Interviewer: The target is the DUF3298 domain-containing protein from Anaerotignum sp.: DKDIQVYVDYDVKSETNDQVSFVLKAYNNMVSADYIYECFNVDLKDNSEITLEELLGPDYIDIVNESIKKQIAADDSGLYFDEDMGGFTTITPETKFYINEAGNPVIVF

The starting minibinder is: KETLKELANKLLESYGIDPSDLSKESKEAVLAIGIIIELMRLYPDIFVRFLRRHKRRKIRFTVRRLDDDDDDDLKLRIEAEDDDGETLTFYIK

Predicted structure:
Amino acid sequence: DKDIQVYVDYDVKSETNDQVSFVLKAYNNMVSADYIYECFNVDLKDNSEITLEELLGPDYIDIVNESIKKQIAADDSGLYFDEDMGGFTTITPETKFYINEAGNPVIVF
Amino acid sequence: KETLKELANKLLESYGIDPSDLSKESKEAVLAIGIIIELMRLYPDIFVRFLRRHKRRKIRFTVRRLDDDDDDDLKLRIEAEDDDGETLTFYIK
Repeated sequence: DKDIQVYVDYDVKSETNDQVSFVLKAYNNMVSADYIYECFNVDLKDNSEITLEELLGPDYIDIVNESIKKQIAADDSGLYFDEDMGGFTTITPETKFYINEAGNPVIVF
Repeated sequence: KETLKELANKLLESYGIDPSDLSKESKEAVLAIGIIIELMRLYPDIFVRFLRRHKRRKIRFTVRRLDDDDDDDLKLRIEAEDDDGETLTFYIK
């Protein structure tokens, strides 16, 4: 048929009058088992994407890497990174994140 | 317009999909998914209205191609429907 259905399941992580952060899974029944997972962090004043560099500054990679390494070393934060994170080295500019209600970035692997 | 078309083609390549290996229907499904994601990135204010009504919900997008086989322009009608049956319709040329 000519109509294609795209299903989107979404979860809003934080929202203010000026900003929304949400995650979504997009899929179609005909392309089975695979879905696309994306994070959106939107400044509603100009519809622009909020980046980790905007939130944390030009050193954001080092800041986030140090935080993740501290959490791994503390052994009390395995819940943040799933158990398969033993090979962690660094985030990249393509690393997915959302912004929680406290305004802090939460890294998604 | 030209940017959206280019992005759709780029998305097919980024999924690692060889068009010769997929049915026409499967290729169209992958393209439709990519188009919806790129629309949400390009025009987030439209989709945020849905999100503000329901913080954890589903949206069903119906993507219909409007062009003839002879037309190179991608023309689409997209209808977004939430769990309450509220709809929003978009046209892409």

Designer: Every structure and binding outcome here is predicted, not measured.

Interviewer: The first round gives the binder lysine in place of both Glu25 and Arg41, and phenylalanine in place of Arg57. How do you rate that?

Designer: Very harmful to predicted binding. Originally, Glu25 touches target Met30, Arg41 forms salt bridges with target Glu38 and Glu49, and Arg57 lies against target Tyr10. The variant has no reliable placement on the target, and no single swap can be blamed. The starting design remains our template.

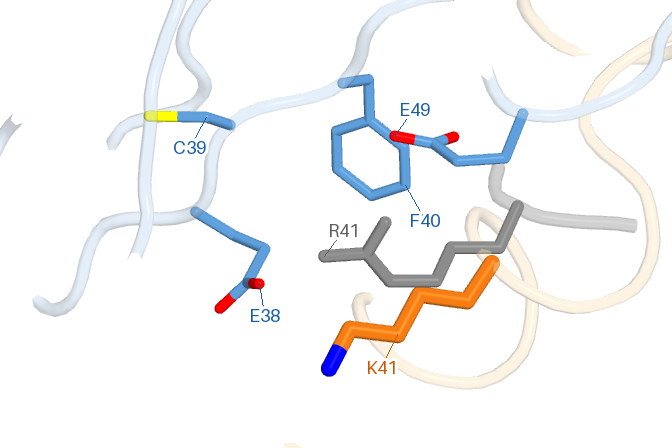
Lysine in place of binder Arg41 near target Glu38, Phe40 and Glu49, with the old side chain gray, the new orange and target residues blue. Each close-up shows one of several predicted models, with close polar atoms joined by dashes; the text counts only contacts that most of the models share.

Interviewer: Does tyrosine in place of binder Arg64 tighten or loosen the modelled complex?

Designer: It loosens it greatly, leaving no dependable binding position. Arg64, on the binder's first strand, forms a salt bridge with target Asp3. Tyrosine has no positive charge, which suggests that this pairing helps anchor the strand.

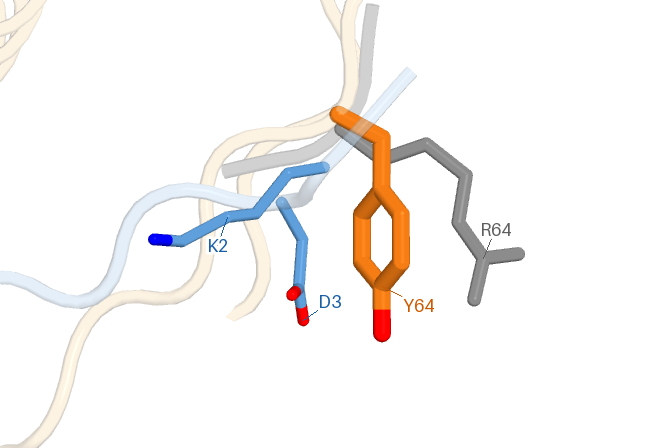
Tyrosine in place of binder Arg64, beside target Lys2 and Asp3.

Interviewer: Can glycine in place of binder Arg57 be regarded as beneficial?

Designer: Yes, predicted binding improves, and this becomes the template. Glycine keeps the backbone hydrogen bond with target Tyr10 but gives up the side-chain packing, while binder Arg41 loses its bridge to target Glu49. Those losses don't explain the gain, though glycine's flexibility might help the strand settle.

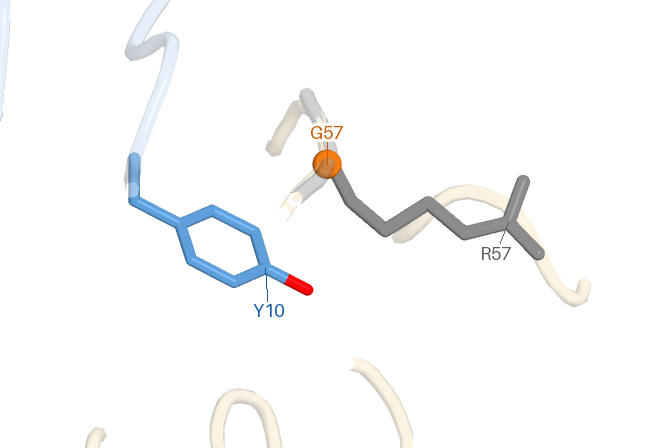
Glycine in place of binder Arg57, beside target Tyr10.

Interviewer: Are isoleucine in place of binder Lys55 and leucine in place of both Val63 and Arg64 likely to strengthen binding?

Designer: No, they are predicted to weaken it severely. In the template, Lys55 and Val63 bond to the backbone of target Val12 and Ile4, respectively, but the variant cannot be placed with confidence. Losing the Arg64 salt bridge is a plausible cause, though the swaps aren't separated.

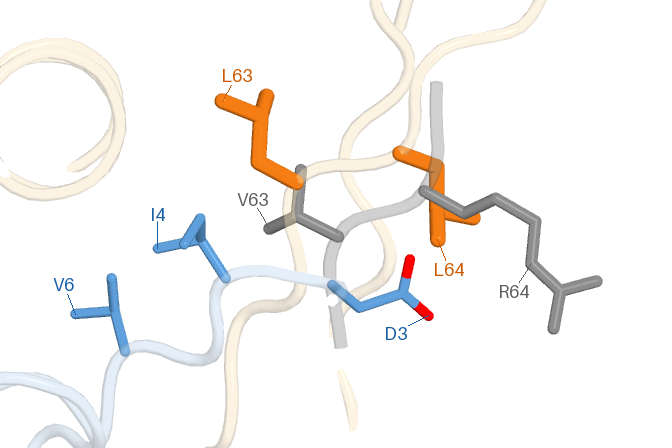
Leucines in place of binder Val63 and Arg64, near target Asp3, Ile4 and Val6.

Interviewer: With lysine in place of Arg41, proline in place of Lys58 and methionine in place of Phe61, does the binder hold on more or less avidly?

Designer: Far less avidly, in the prediction. Lys41 touches target Glu38 without arginine's salt bridge. Pro58 loses lysine's bridge to target Asp9 and hydrogen bond to Tyr27, and proline generally suits strands poorly. Met61 keeps the backbone bond with target Val6 but stops packing against it. Any of these could contribute.

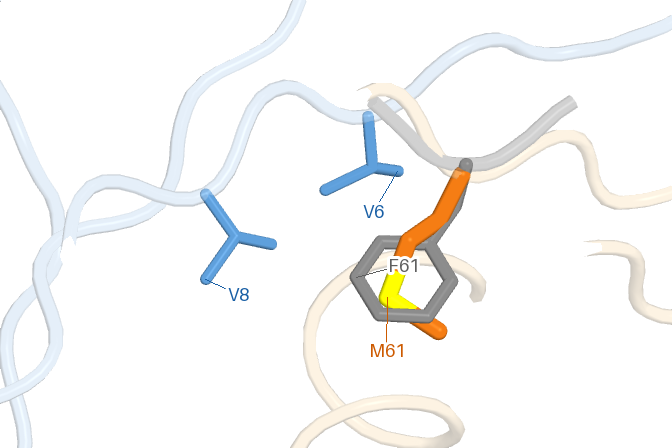
Methionine in place of binder Phe61, near target Val6 and Val8.

Interviewer: How do you rate histidine in place of Asp45, in the binder's third helix?

Designer: Neutral for predicted binding, so the template keeps aspartate. Either residue rests against target Asn47, a contact that apparently needs no negative charge.

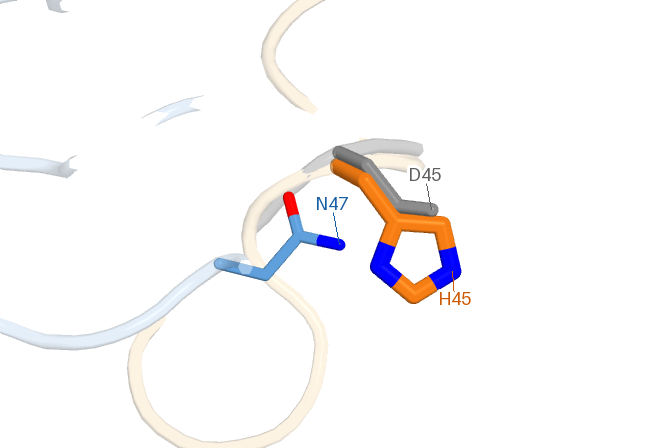
Histidine in place of binder Asp45, beside target Asn47.

Interviewer: Take methionine in place of binder Asp45, proline in place of His54 and alanine in place of Gly57. Is the modelled complex tighter or looser?

Designer: Much looser, with no trustworthy arrangement left. In the template, Asp45 meets target Asn47, His54 grazes target Tyr10 and Val12, and Gly57 bonds to Tyr10's backbone. Proline and alanine may restrict the turn into the strand, but that is conjecture.

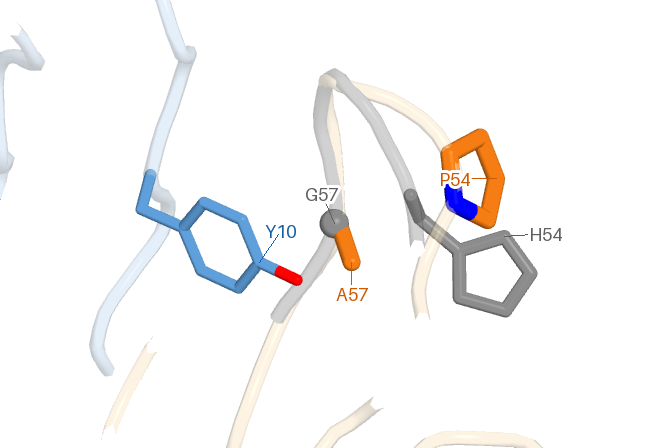
Alanine in place of binder Gly57 and proline in place of His54, near target Tyr10.

Interviewer: Is alanine in place of Lys55, in the binder's loop, beneficial?

Designer: No, it is predicted to be inconsequential, and lysine stays. The hydrogen bond with target Val12 runs between backbones and survives, so the lysine side chain seems to add little.

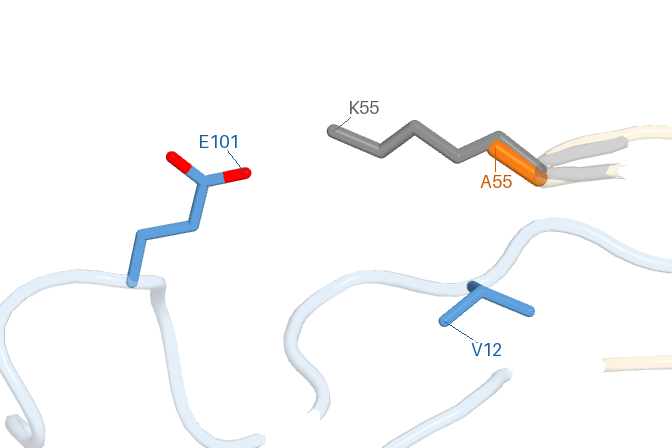
Alanine in place of binder Lys55, with target Val12 and Glu101.

Interviewer: Is alanine in place of Glu28, in the binder's second helix, likely to strengthen binding?

Designer: No, the prediction is neutral, and the template stands. Both residues only brush target Ile4, suggesting a peripheral position. Binder Tyr15 loses its hydrogen bond to target Glu38 at no evident cost.

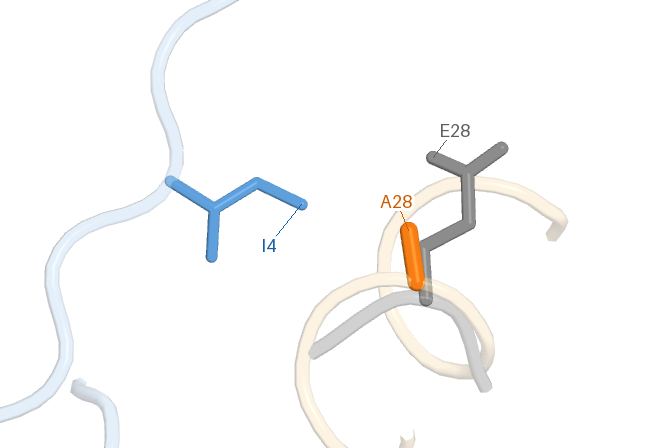
Alanine in place of binder Glu28, near target Ile4.

Interviewer: With leucine in place of binder Pro44, isoleucine in place of Leu51 and arginine in place of Gly57, is binding more or less avid?

Designer: About equally avid, as modelled, so none is kept. Leu44 touches target Phe40 and Val42, where proline touched Val42 and Asn47. Ile51 preserves the packing against target Tyr10 and Phe22. Arg57 adds a salt bridge to target Asp11, but binder Lys55 loses its backbone bond with target Val12. Gains and losses may cancel.

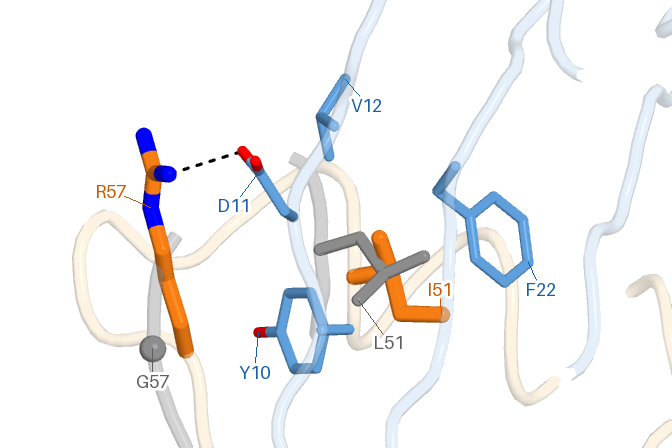
Arginine in place of binder Gly57 and isoleucine in place of Leu51, near target Tyr10, Asp11 and Phe22.

Interviewer: Rate isoleucine in place of binder Ala29, aspartate in place of Arg41 and phenylalanine in place of Ile59.

Designer: Harmful, by prediction. Ile29 reaches target Val31 as well as Asn28, although binder Glu25 and Val30 lose contacts nearby. Phe59 keeps isoleucine's contacts with target Val8 and Tyr10. Asp41 loses the salt bridge to target Glu38 and the hydrogen bond to Cys39. Putting an acid near Glu38 is my suspect, but it isn't isolated.

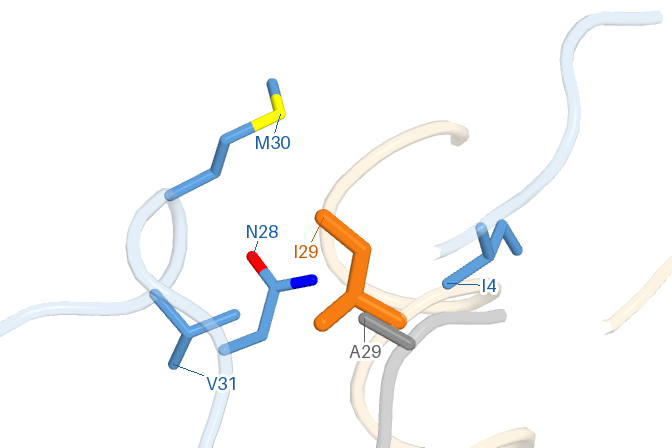
Isoleucine in place of binder Ala29, near target Asn28, Met30 and Val31.

Interviewer: Do leucine in place of binder Arg56, tyrosine in place of Val63 and lysine in place of Arg64 tighten or loosen the modelled complex?

Designer: They loosen it drastically, and the binder's position becomes uncertain. The old residues meet target Asp11, Ile4 and Asp3, respectively. Keeping a positive charge at 64 is insufficient in this combination. Lysine may not reproduce arginine's geometry, or the bulky tyrosine may disturb the strand.

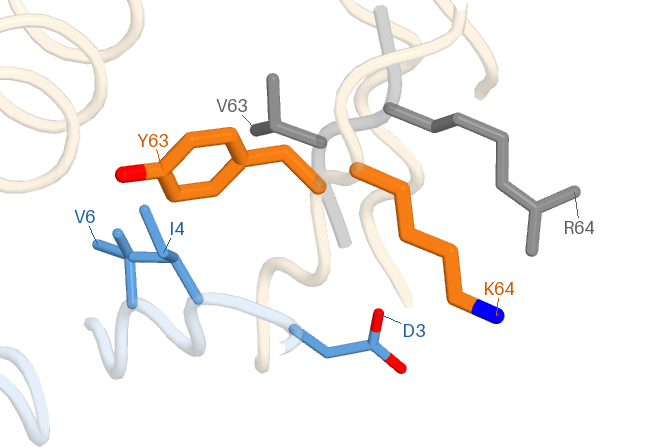
Tyrosine in place of binder Val63 and lysine in place of Arg64, near target Asp3, Ile4 and Val6.

Interviewer: Can serine in place of binder Lys1, arginine in place of Pro44 and proline in place of Lys55 be considered beneficial?

Designer: Yes, predicted binding improves, and all three enter the template. Position 1 has no lasting target contact either way. Arg44 still touches target Val42, and adds contact with Ser48 and a hydrogen bond to Asn47's backbone. Pro55 keeps the backbone bond with target Val12 and may steady the loop, where binder His54 gains a backbone hydrogen bond to target Tyr10. The credit belongs to the set.

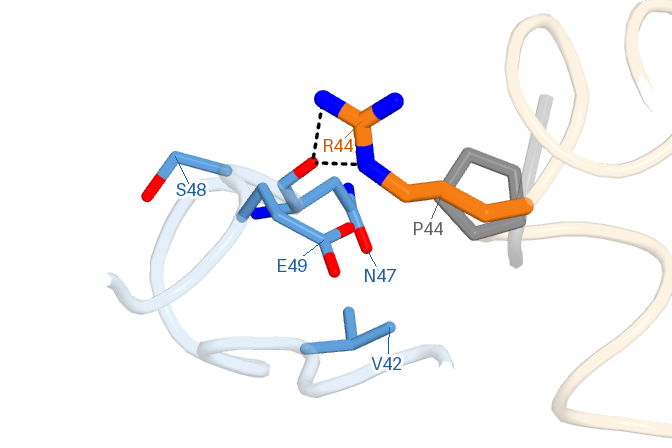
Arginine in place of binder Pro44, near target Val42, Asn47 and Ser48.

Interviewer: Is glycine in place of binder Arg56 likely to strengthen binding?

Designer: No, it is predicted to be neutral, so arginine stays. The salt bridge to target Asp11 disappears, as does binder His54's bond to target Tyr10. Unlike the bridge at position 64, this one looks dispensable.

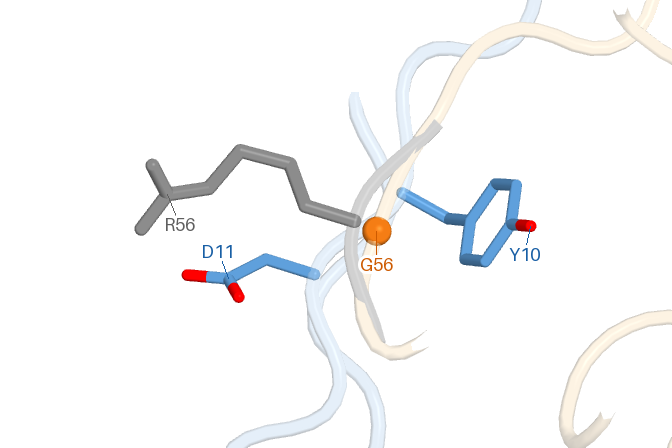
Glycine in place of binder Arg56, near target Tyr10 and Asp11.

Interviewer: Does leucine in place of binder Arg60 make binding more or less avid?

Designer: More avid in the model, and this becomes the template. Arginine hydrogen-bonds to target Gln5 and lies against Tyr7, whereas leucine packs against both. Binder Thr62 loses its hold on Gln5, and binder Tyr15 gains a bond to target Tyr37's backbone. Compact nonpolar packing may suit this spot better than a long, charged side chain.

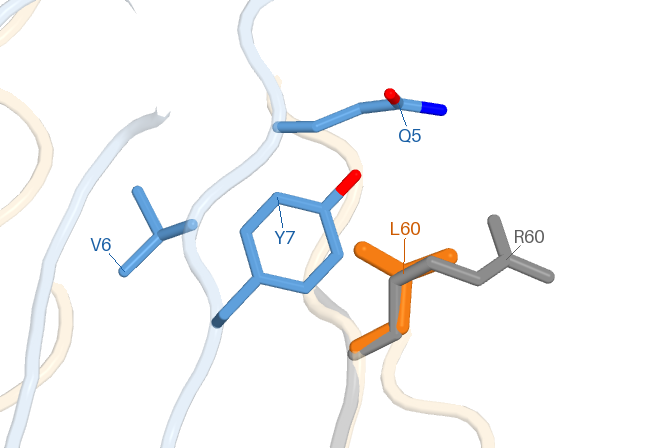
Leucine in place of binder Arg60, beside target Gln5 and Tyr7.

Interviewer: How do you rate aspartate in place of binder His54?

Designer: Harmful to predicted binding. Its backbone bond to target Tyr10 persists, but binder Tyr15 and Lys58 lose hydrogen bonds to target Tyr37 and Tyr27. The local contact doesn't explain the decline, though a negative charge may be unwelcome near the target's acidic strand.

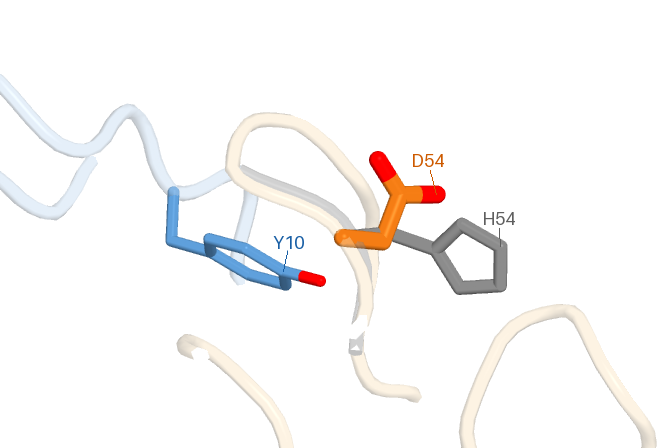
Aspartate in place of binder His54, beside target Tyr10.

Interviewer: With phenylalanine in place of binder Leu11, valine in place of Ile37 and proline in place of Ile59, does the modelled complex tighten or loosen?

Designer: It loosens greatly. Phe11 loses leucine's faint contact with target Glu38, and the shorter Val37 no longer reaches target Ala26 or Ile36. Pro59 loses the backbone bond with target Val8 and the packing against Tyr10. Proline lacks an amide hydrogen, so it plausibly breaks the strand pairing, though the other swaps may contribute.

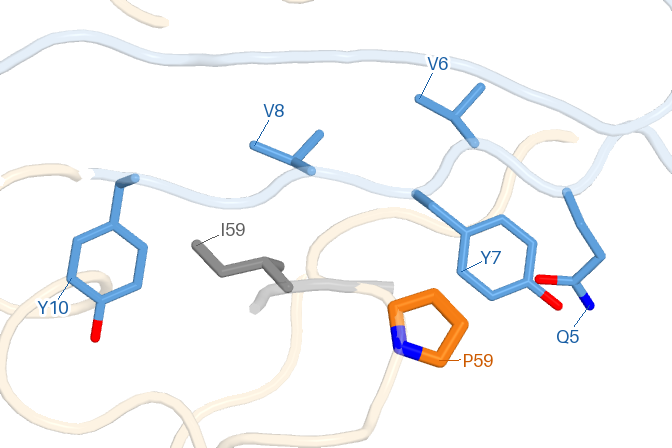
Proline in place of binder Ile59, near target Val6, Tyr7, Val8 and Tyr10.

Interviewer: Which design is best overall?

Designer: The template carrying Ser1, Arg44, Pro55, Gly57 and Leu60. Its predicted binding is far better than the starting design's, and its interface is modelled with confidence: SETLKELANKLLESYGIDPSDLSKESKEAVLAIGIIIELMRLYRDIFVRFLRRHPRGKILFTVRRLDDDDDDDLKLRIEAEDDDGETLTFYIK

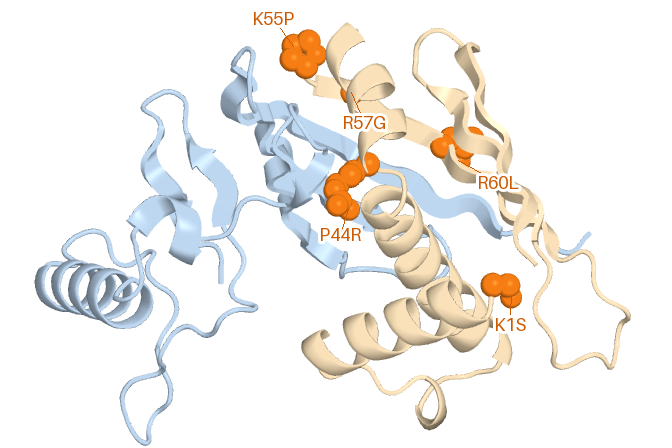
The final complex, with the target pale blue, the binder pale orange and side chains that differ from the start as orange spheres.

Interviewer: What does this target want from a binder?

Designer: The predictions favor a strand that pairs with the target's own, with binder positions 57, 59, 61 and 63 bonding to the backbone of target Tyr10, Val8, Val6 and Ile4. They favor glycine at 57, leucine at 60 and arginine at 64, facing target Asp3. The best design also keeps hydrophobic side chains at 59, 61 and 63, and Lys58 opposite target Asp9.

Alongside the strand, the binder's nonpolar Ile33, Ile37, Met40 and Leu51 cover target Val6, Ala26, Leu24 and Phe22, while binder Arg41 meets target Glu38 and Glu49. Binder Arg44 and Pro55 are favored as part of a set, and positions 28, 45 and 56 appear tolerant.

The predictions argue against replacing Arg64 or putting aspartate at 54. Less certainly, because those swaps come in groups, they discourage replacing Arg41, shortening Ile37 and placing proline within the strand at 58 or 59.